# A minibinder against a DUF1905 domain, substitution by substitution

A tyrosine on one of the target's helices lay where two helices of the starting binder converged, touched by side chains from both. The target was a DUF1905 domain-containing protein from Bacteroidota, and the binder was an 85-residue helical minibinder.

Target sequence: MSSSITNKKAEFQAVLQPVDGRMIHHVILVPLDVCTLFRENKGAIRIMCSIKGLEEFPCALNPREDRYVIMASKQLIKKHKLLPGVPFIVHIRTDLNDGLEIPDELLEVMNQDDHFRSLFEALLPGQKRGYLYYIRSAKSVDTRIKRCLDMAYKMKAGLLYYQKPKE

Starting binder sequence: MSPPRRNAQRALARLEEVARKAERGEATLGQVMAAVLKVDAAVSLSGSPEDAEARRRVLRKVEDVVADNFDHEQVSQFRDMLGLN

Computed backbone of the complex, before any changes:
Amino acid sequence: MSSSITNKKAEFQAVLQPVDGRMIHHVILVPLDVCTLFRENKGAIRIMCSIKGLEEFPCALNPREDRYVIMASKQLIKKHKLLPGVPFIVHIRTDLNDGLEIPDELLEVMNQDDHFRSLFEALLPGQKRGYLYYIRSAKSVDTRIKRCLDMAYKMKAGLLYYQKPKE
Amino acid sequence: MSPPRRNAQRALARLEEVARKAERGEATLGQVMAAVLKVDAAVSLSGSPEDAEARRRVLRKVEDVVADNFDHEQVSQFRDMLGLN
Repeated sequence: MSSSITNKKAEFQAVLQPVDGRMIHHVILVPLDVCTLFRENKGAIRIMCSIKGLEEFPCALNPREDRYVIMASKQLIKKHKLLPGVPFIVHIRTDLNDGLEIPDELLEVMNQDDHFRSLFEALLPGQKRGYLYYIRSAKSVDTRIKRCLDMAYKMKAGLLYYQKPKE
Repeated sequence: MSPPRRNAQRALARLEEVARKAERGEATLGQVMAAVLKVDAAVSLSGSPEDAEARRRVLRKVEDVVADNFDHEQVSQFRDMLGLN
């Protein structure tokens, strides 16, 4: 692992902010001093986030106007019981795994199936992140295992869209 | 209609249903991804050009729903999984 990934942390108070003119969405505005700390280059910054002291989850600082925001999906709001106008504490830190941390369930399936392991390891980093998110987003261990096994079957059978030649 | 064709049409209908739930905040992006993966497999096994065209049409709508309802990093992960970025 490269030590050049900057290890940044911040804590701040936030409230949900509605987003005008698109869909009814909320965002978490990141204070300007925190934005300055985390700003490295253009684009989104991968972070680990904790809300109300609960378990960290991966997400992003997304550029919006002169600062970053964290998107507050309906699912995130419901999970953390966030209420409009009610302040809450946010902790963020640099995602040192760059979104590529392997869940235990997936590691076990890969350790038992070399063909699948080879296929997964050959994915582009962005594709890996997508599948890792897919697995991680399941709450139950049983569902995460089922997703790993189903993905392994489909990859080995050549049934996923990225595996189809364009015709 | 053949069983693989019927299965592909069921998977496509399910994906549309899950996308509507996502618009209402009643489905996670992971659930949308699961439905897409089922469509991918079912359409692949169907081998039907009509089902492949239907997949393209439905996914265009699903991409709009995902872009409008999930954060940019989640949308990027969805698109990367599908090979669209």

That tyrosine was Y133. Binder helix 2 ran across it and the neighbouring Y134 toward the target loop holding L159 and Y161, while helix 4 lay along the target from G126 to Y133. All structures were computer models, and every effect on binding was predicted from them, not measured. Each mutant was compared with the parent, meaning the best design up to that point.

## Around target Y133

Under L29V, predicted binding to the target was worse. Binder L29, in helix 2, rested against target Y133, and valine kept that contact, while binder M81 added one with target Y134. The shorter, β-branched side chain may have fitted the ring or its own helix less well, but the contacts alone did not explain the loss. Leucine stayed.

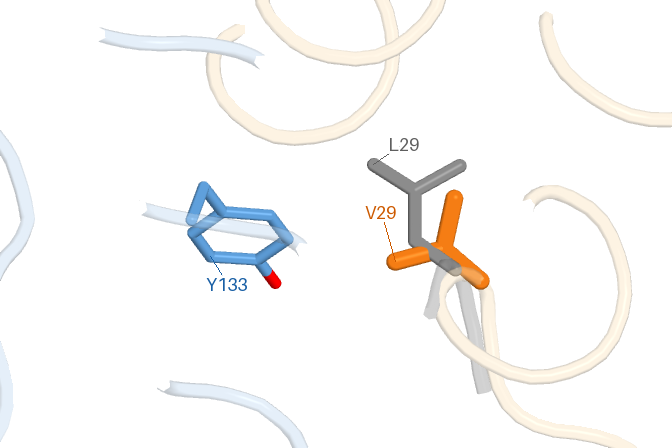
L29V beside target Y133, with the old side chain in gray, the new one in orange and the target residue in blue. In every panel, a dashed line is a polar contact in that particular model; only those that persist from model to model count as bonds in the text.

For Q77A, the predicted outcome was a gain of affinity. The helix 4 glutamine had lain against target R129 and Y133, whereas alanine only grazed G126, R129 and G130. A small, helix-favoring residue may have let the two helices settle together without confining a flexible polar side chain. This mutant became the parent.

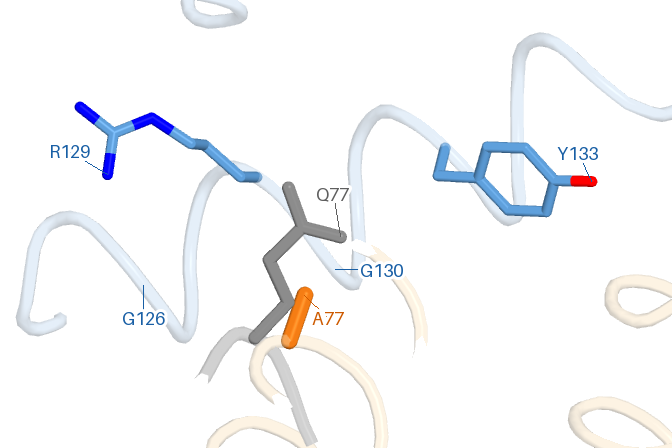
Q77A with target G126, R129, G130 and Y133.

## Helix 4 and the strand at target M71

Carrying S76L, the modelled complex appeared far more stable than the parent. The helix 4 serine had no consistent partner, but leucine reached target M71, plausibly burying nonpolar surface on both sides.

The whole binder also shifted. In helix 3, E63 formed a salt bridge with target R22, and binder R60 came against that same arginine despite their like charges. Binder D40 lost its hold on target Y161, and binder E73 its salt bridge to target R46. The large gain may therefore have reflected the new pose as well as the new contact. S76L was carried forward.

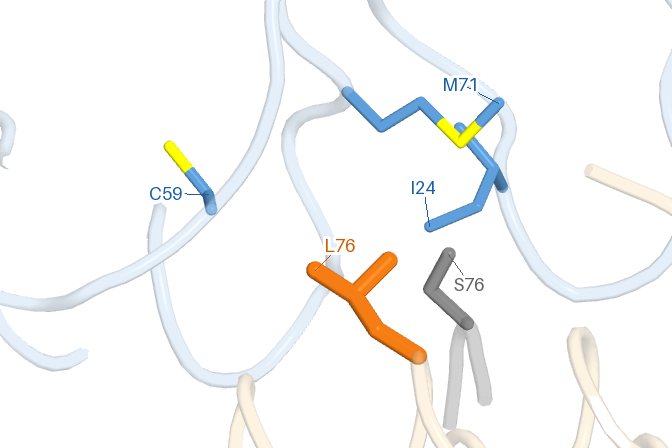
S76L with target I24, C59 and M71, the old binder superimposed on the new pose.

## The face around target Y131 and Y134

In the M81F mutant, the computed interaction with the target was strengthened. The helix 4 methionine had covered target G130 and Y131, and phenylalanine extended that cover to Y134. A flat ring probably suited a surface where glycine leaves room beside tyrosines. Binder D40 also regained its packing and hydrogen bond with target Y161. The parent now carried Q77A, S76L and M81F.

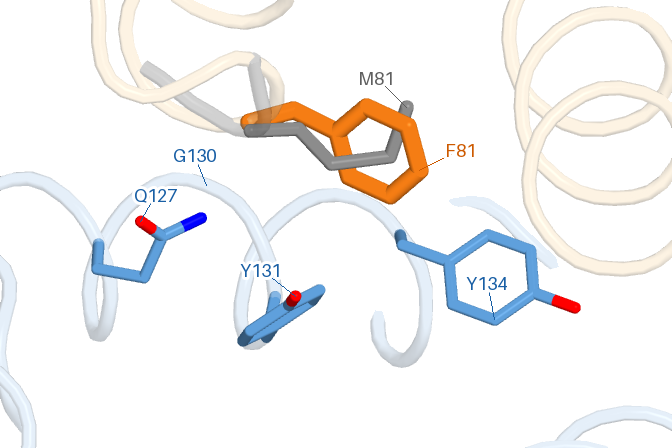
M81F with target Q127, G130, Y131 and Y134.

Versus the parent, L37W was predicted to be about as good a binder. Leucine in helix 2 touched target Y134 and K154, and tryptophan additionally reached Y131, M151 and L160. Elsewhere, binder D80 gained a backbone hydrogen bond to target Q127, and binder V75 left target M23. There was room for the larger ring, but its wider reach brought no net benefit, so leucine was kept.

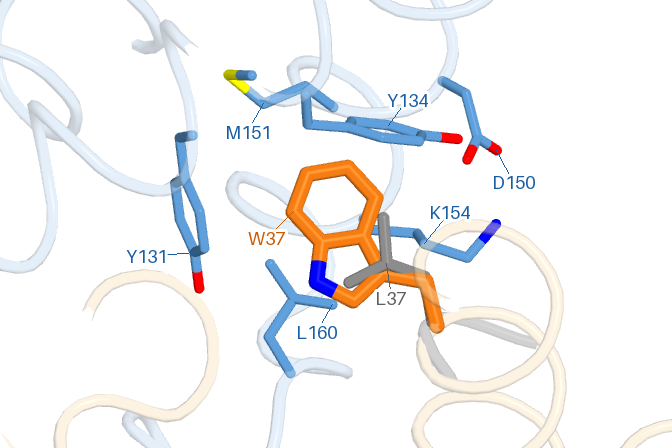
L37W among target Y131, Y134, D150, M151, K154 and L160.

## The binder's C-terminal region

Under N85F, predicted binding was essentially unaffected. The binder's terminal asparagine had only brushed target M71, and phenylalanine made equally faint contact with L124. Binder V75 lost touch with target M23. The ring probably stayed too exposed to contribute, and it was not adopted.

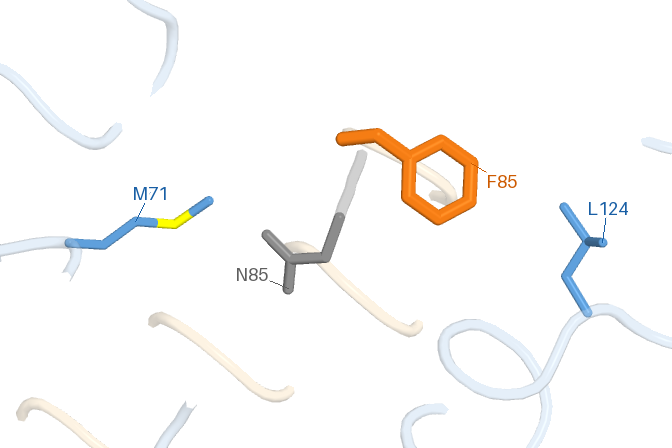
N85F with target M71 and L124.

For D80H, the predicted outcome was a large loss of affinity. Both aspartate and histidine sat against target G126 from helix 4, so the contacts did not account for the drop. One possibility is electrostatic: G126 lies near the start of a target helix and close to R129, a setting that should favor a small, negatively charged group. Aspartate was retained.

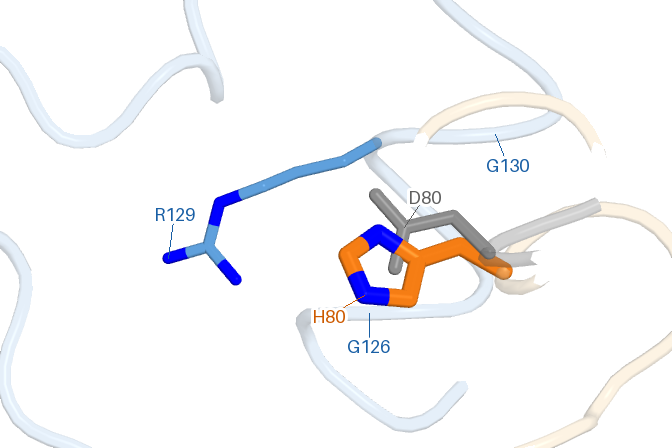
D80H with target G126, R129 and G130.

## Helix 2, from target K154 to Y161

Carrying K38W, the modelled complex appeared as stable as the parent. Lysine and tryptophan each only skimmed target K154, suggesting that this helix 2 position lay too far toward the rim for a ring to be buried. Binder R79 also drew near the like-charged target R64. The parent was unchanged.

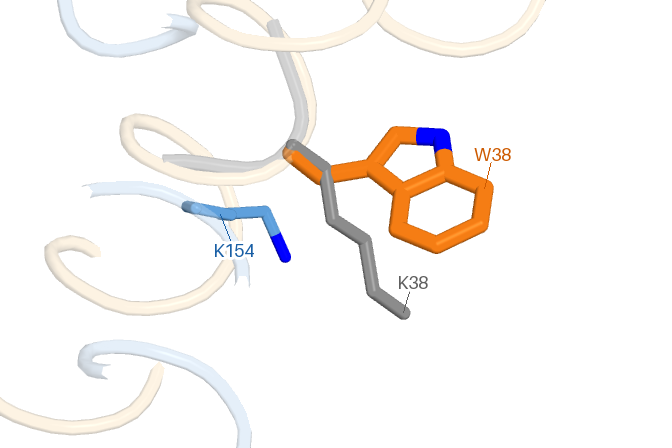
K38W beside target K154.

In the D40E mutant, the predicted interaction was preserved. Like aspartate, glutamate lay against target L160 and Y161 and hydrogen-bonded to the Y161 backbone. Binder S44 added a hydrogen bond to the backbone of target L159. The loop seemed to accommodate the longer acid without rewarding it, and D40 stayed.

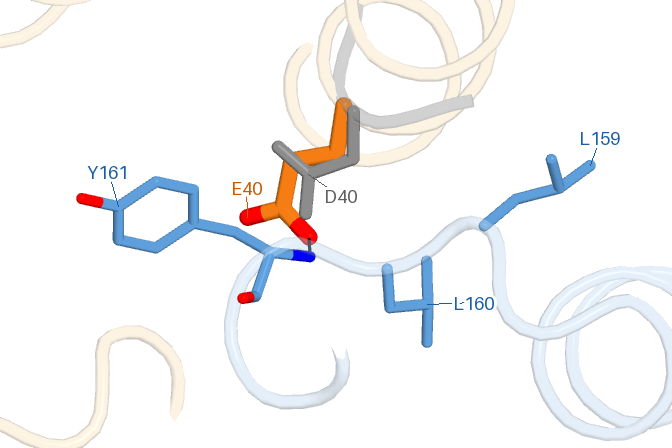
D40E against target L159, L160 and Y161.

## Along helix 4 and the tail

Versus the parent, A77Y was expected to bind about equally well. In the parent's pose, binder A77 touched target Y133; tyrosine kept that contact and hydrogen-bonded to R136. Binder L37 also reached target L160, while binder R79 approached the positive target R64. Since so large a residue was tolerated, smallness alone could not explain the earlier gain from Q77A. Alanine remained.

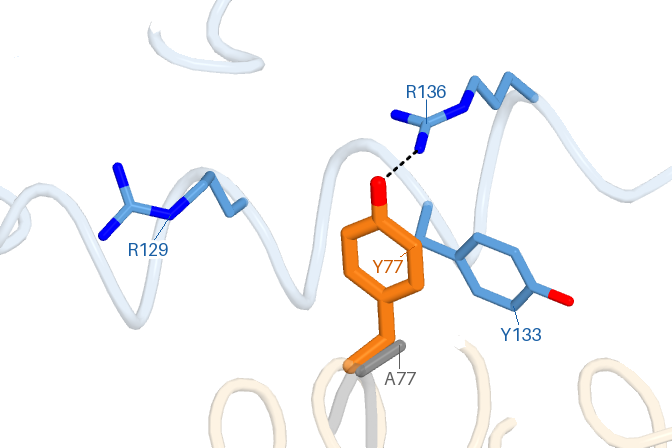
A77Y with target R129, Y133 and R136.

Under N85V, computed binding was about the same. The binder's terminal residue exchanged its glancing contact with target M71 for a backbone hydrogen bond to R64, and binder L37 picked up target L160. Such a bond needs no particular side chain, and together with N85F this suggested that the tip of the tail mattered little. The substitution was set aside.

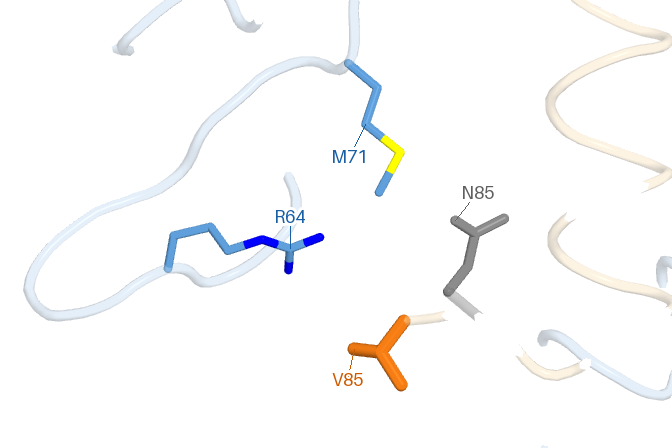
N85V with target R64 and M71.

For R79M, the prediction was no real change in affinity. The helix 4 arginine had lain across target M23, I24 and M71 and donated a hydrogen bond to the R22 backbone. Methionine kept the packing without that bond, while binder N85 settled on target M71 and binder V75 left target M23. The nonpolar stem of arginine was probably its more useful part. R79 stayed in the parent.

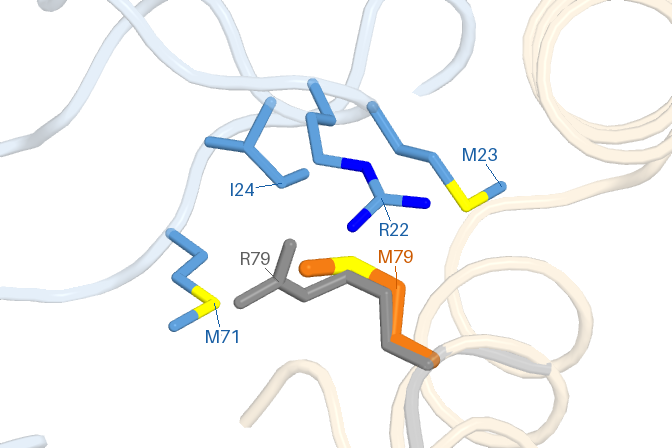
R79M with target R22, M23, I24 and M71.

Carrying F81V, the modelled complex appeared less stable than the parent. Phenylalanine had spanned target G130, Y131 and Y134, but valine reached only G130. Binder D40 and V75 also lost contact with target L160 and M23, respectively, and a new salt bridge from binder R56 to target E167 did not compensate. As with M81F, reach across the tyrosines seemed to matter, and phenylalanine was kept.

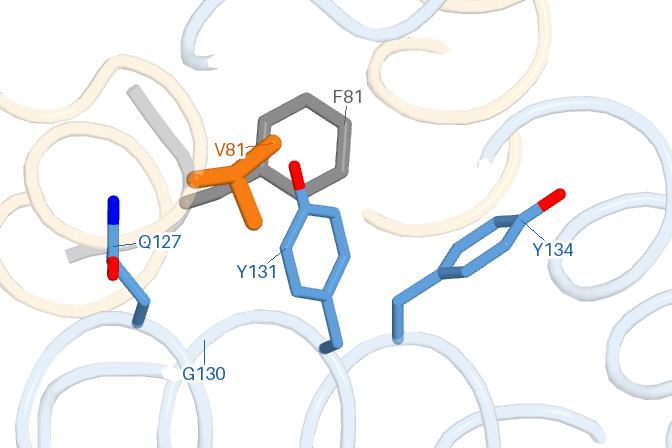
F81V with target Q127, G130, Y131 and Y134.

## Helix 2 against target Y133 and Y161

In the L29I mutant, the computed interaction was preserved. Isoleucine made only marginal contact with target Y133, where leucine had packed. Binder M33 also left that ring, and binder D40 lost target L160 and its bond to the Y161 backbone. The contacts did not explain why isoleucine was tolerated when valine was not, and β-branching could not, since both share it. Their difference in size may have mattered. L29 remained.

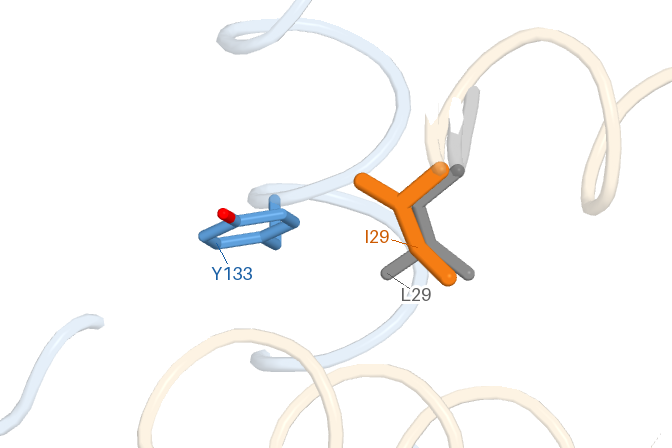
L29I beside target Y133.

Versus the parent, D40V was predicted to be a comparable binder. Valine still rested on target L160 and Y161, but its side chain could not hydrogen-bond to the backbone. Binder S44 lost target L159 and K164. Binder R55 left target Y161 for a salt bridge with E167, close to the like-charged K164, and binder L59 moved against Y161. The D40 hydrogen bond thus seemed dispensable, perhaps because its surroundings rearranged. The parent stood.

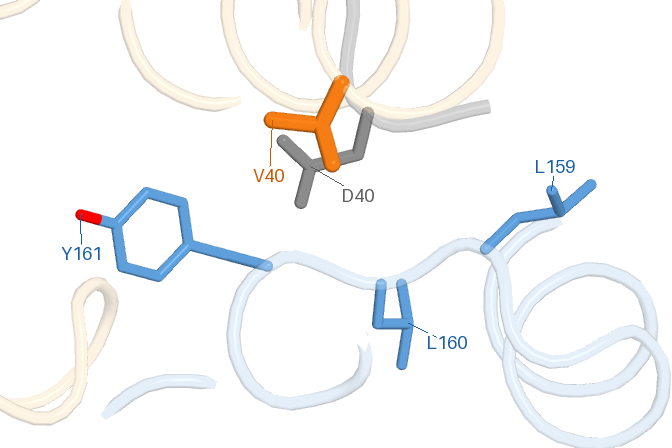
D40V against target L159, L160 and Y161.

## The surface beside target M71

Under L76F, predicted binding was essentially unchanged. Phenylalanine kept the binder leucine's contact with target M71 and extended to A60. Either hydrophobic side chain apparently supplied what serine had lacked, and the extra bulk added nothing clear. Leucine was retained.

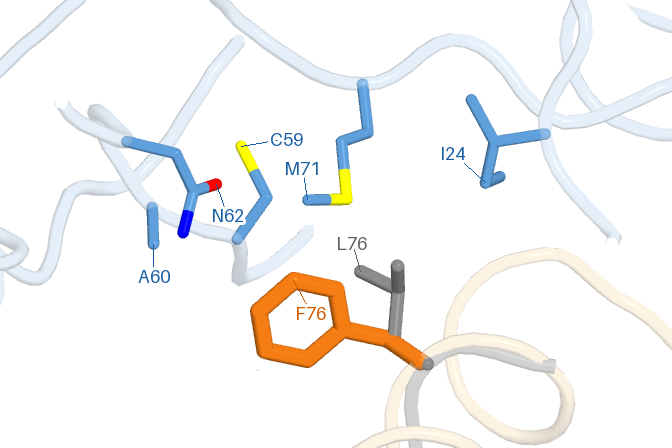
L76F with target I24, C59, A60, N62 and M71.

## The whole interface

The best design carried Q77A, S76L and M81F. It was predicted to bind far better than the starting sequence, and its interface was modelled with confidence.

Final binder sequence: MSPPRRNAQRALARLEEVARKAERGEATLGQVMAAVLKVDAAVSLSGSPEDAEARRRVLRKVEDVVADNFDHEQVLAFRDFLGLN

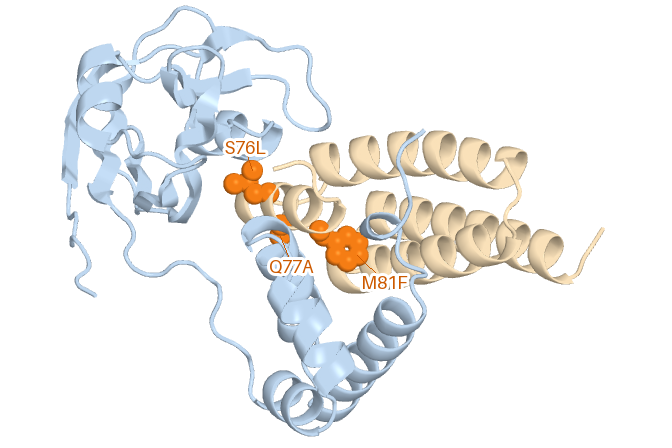
The final complex, with the target in pale blue, the binder in pale orange, and binder L76, A77 and F81 as orange spheres.

The predictions favored a binder whose helix 4 bridged two target surfaces. Position 76 needed a sizeable hydrophobic residue, leucine or phenylalanine, against target M71. Position 81 did best with an aromatic ring across target G130, Y131 and Y134. Between them, aspartate was strongly preferred to histidine at 80, beside target G126, and alanine or tyrosine served at 77. On helix 2, leucine or isoleucine suited position 29 near target Y133.

Other contacts were more permissive. Binder position 37 accepted leucine or tryptophan, 40 accepted either acid or valine, and 79 accepted arginine or methionine, each keeping its packing. Helix 3 also met target R22 and M23, though no substitution tested its contribution.

The choices to avoid, by these predictions, were histidine at binder position 80, serine at 76, glutamine at 77 and valine at 29 or 81. Hydrophobic residues at the peripheral positions 38 and 85 earned nothing, and added contacts alone were no assurance of better predicted binding.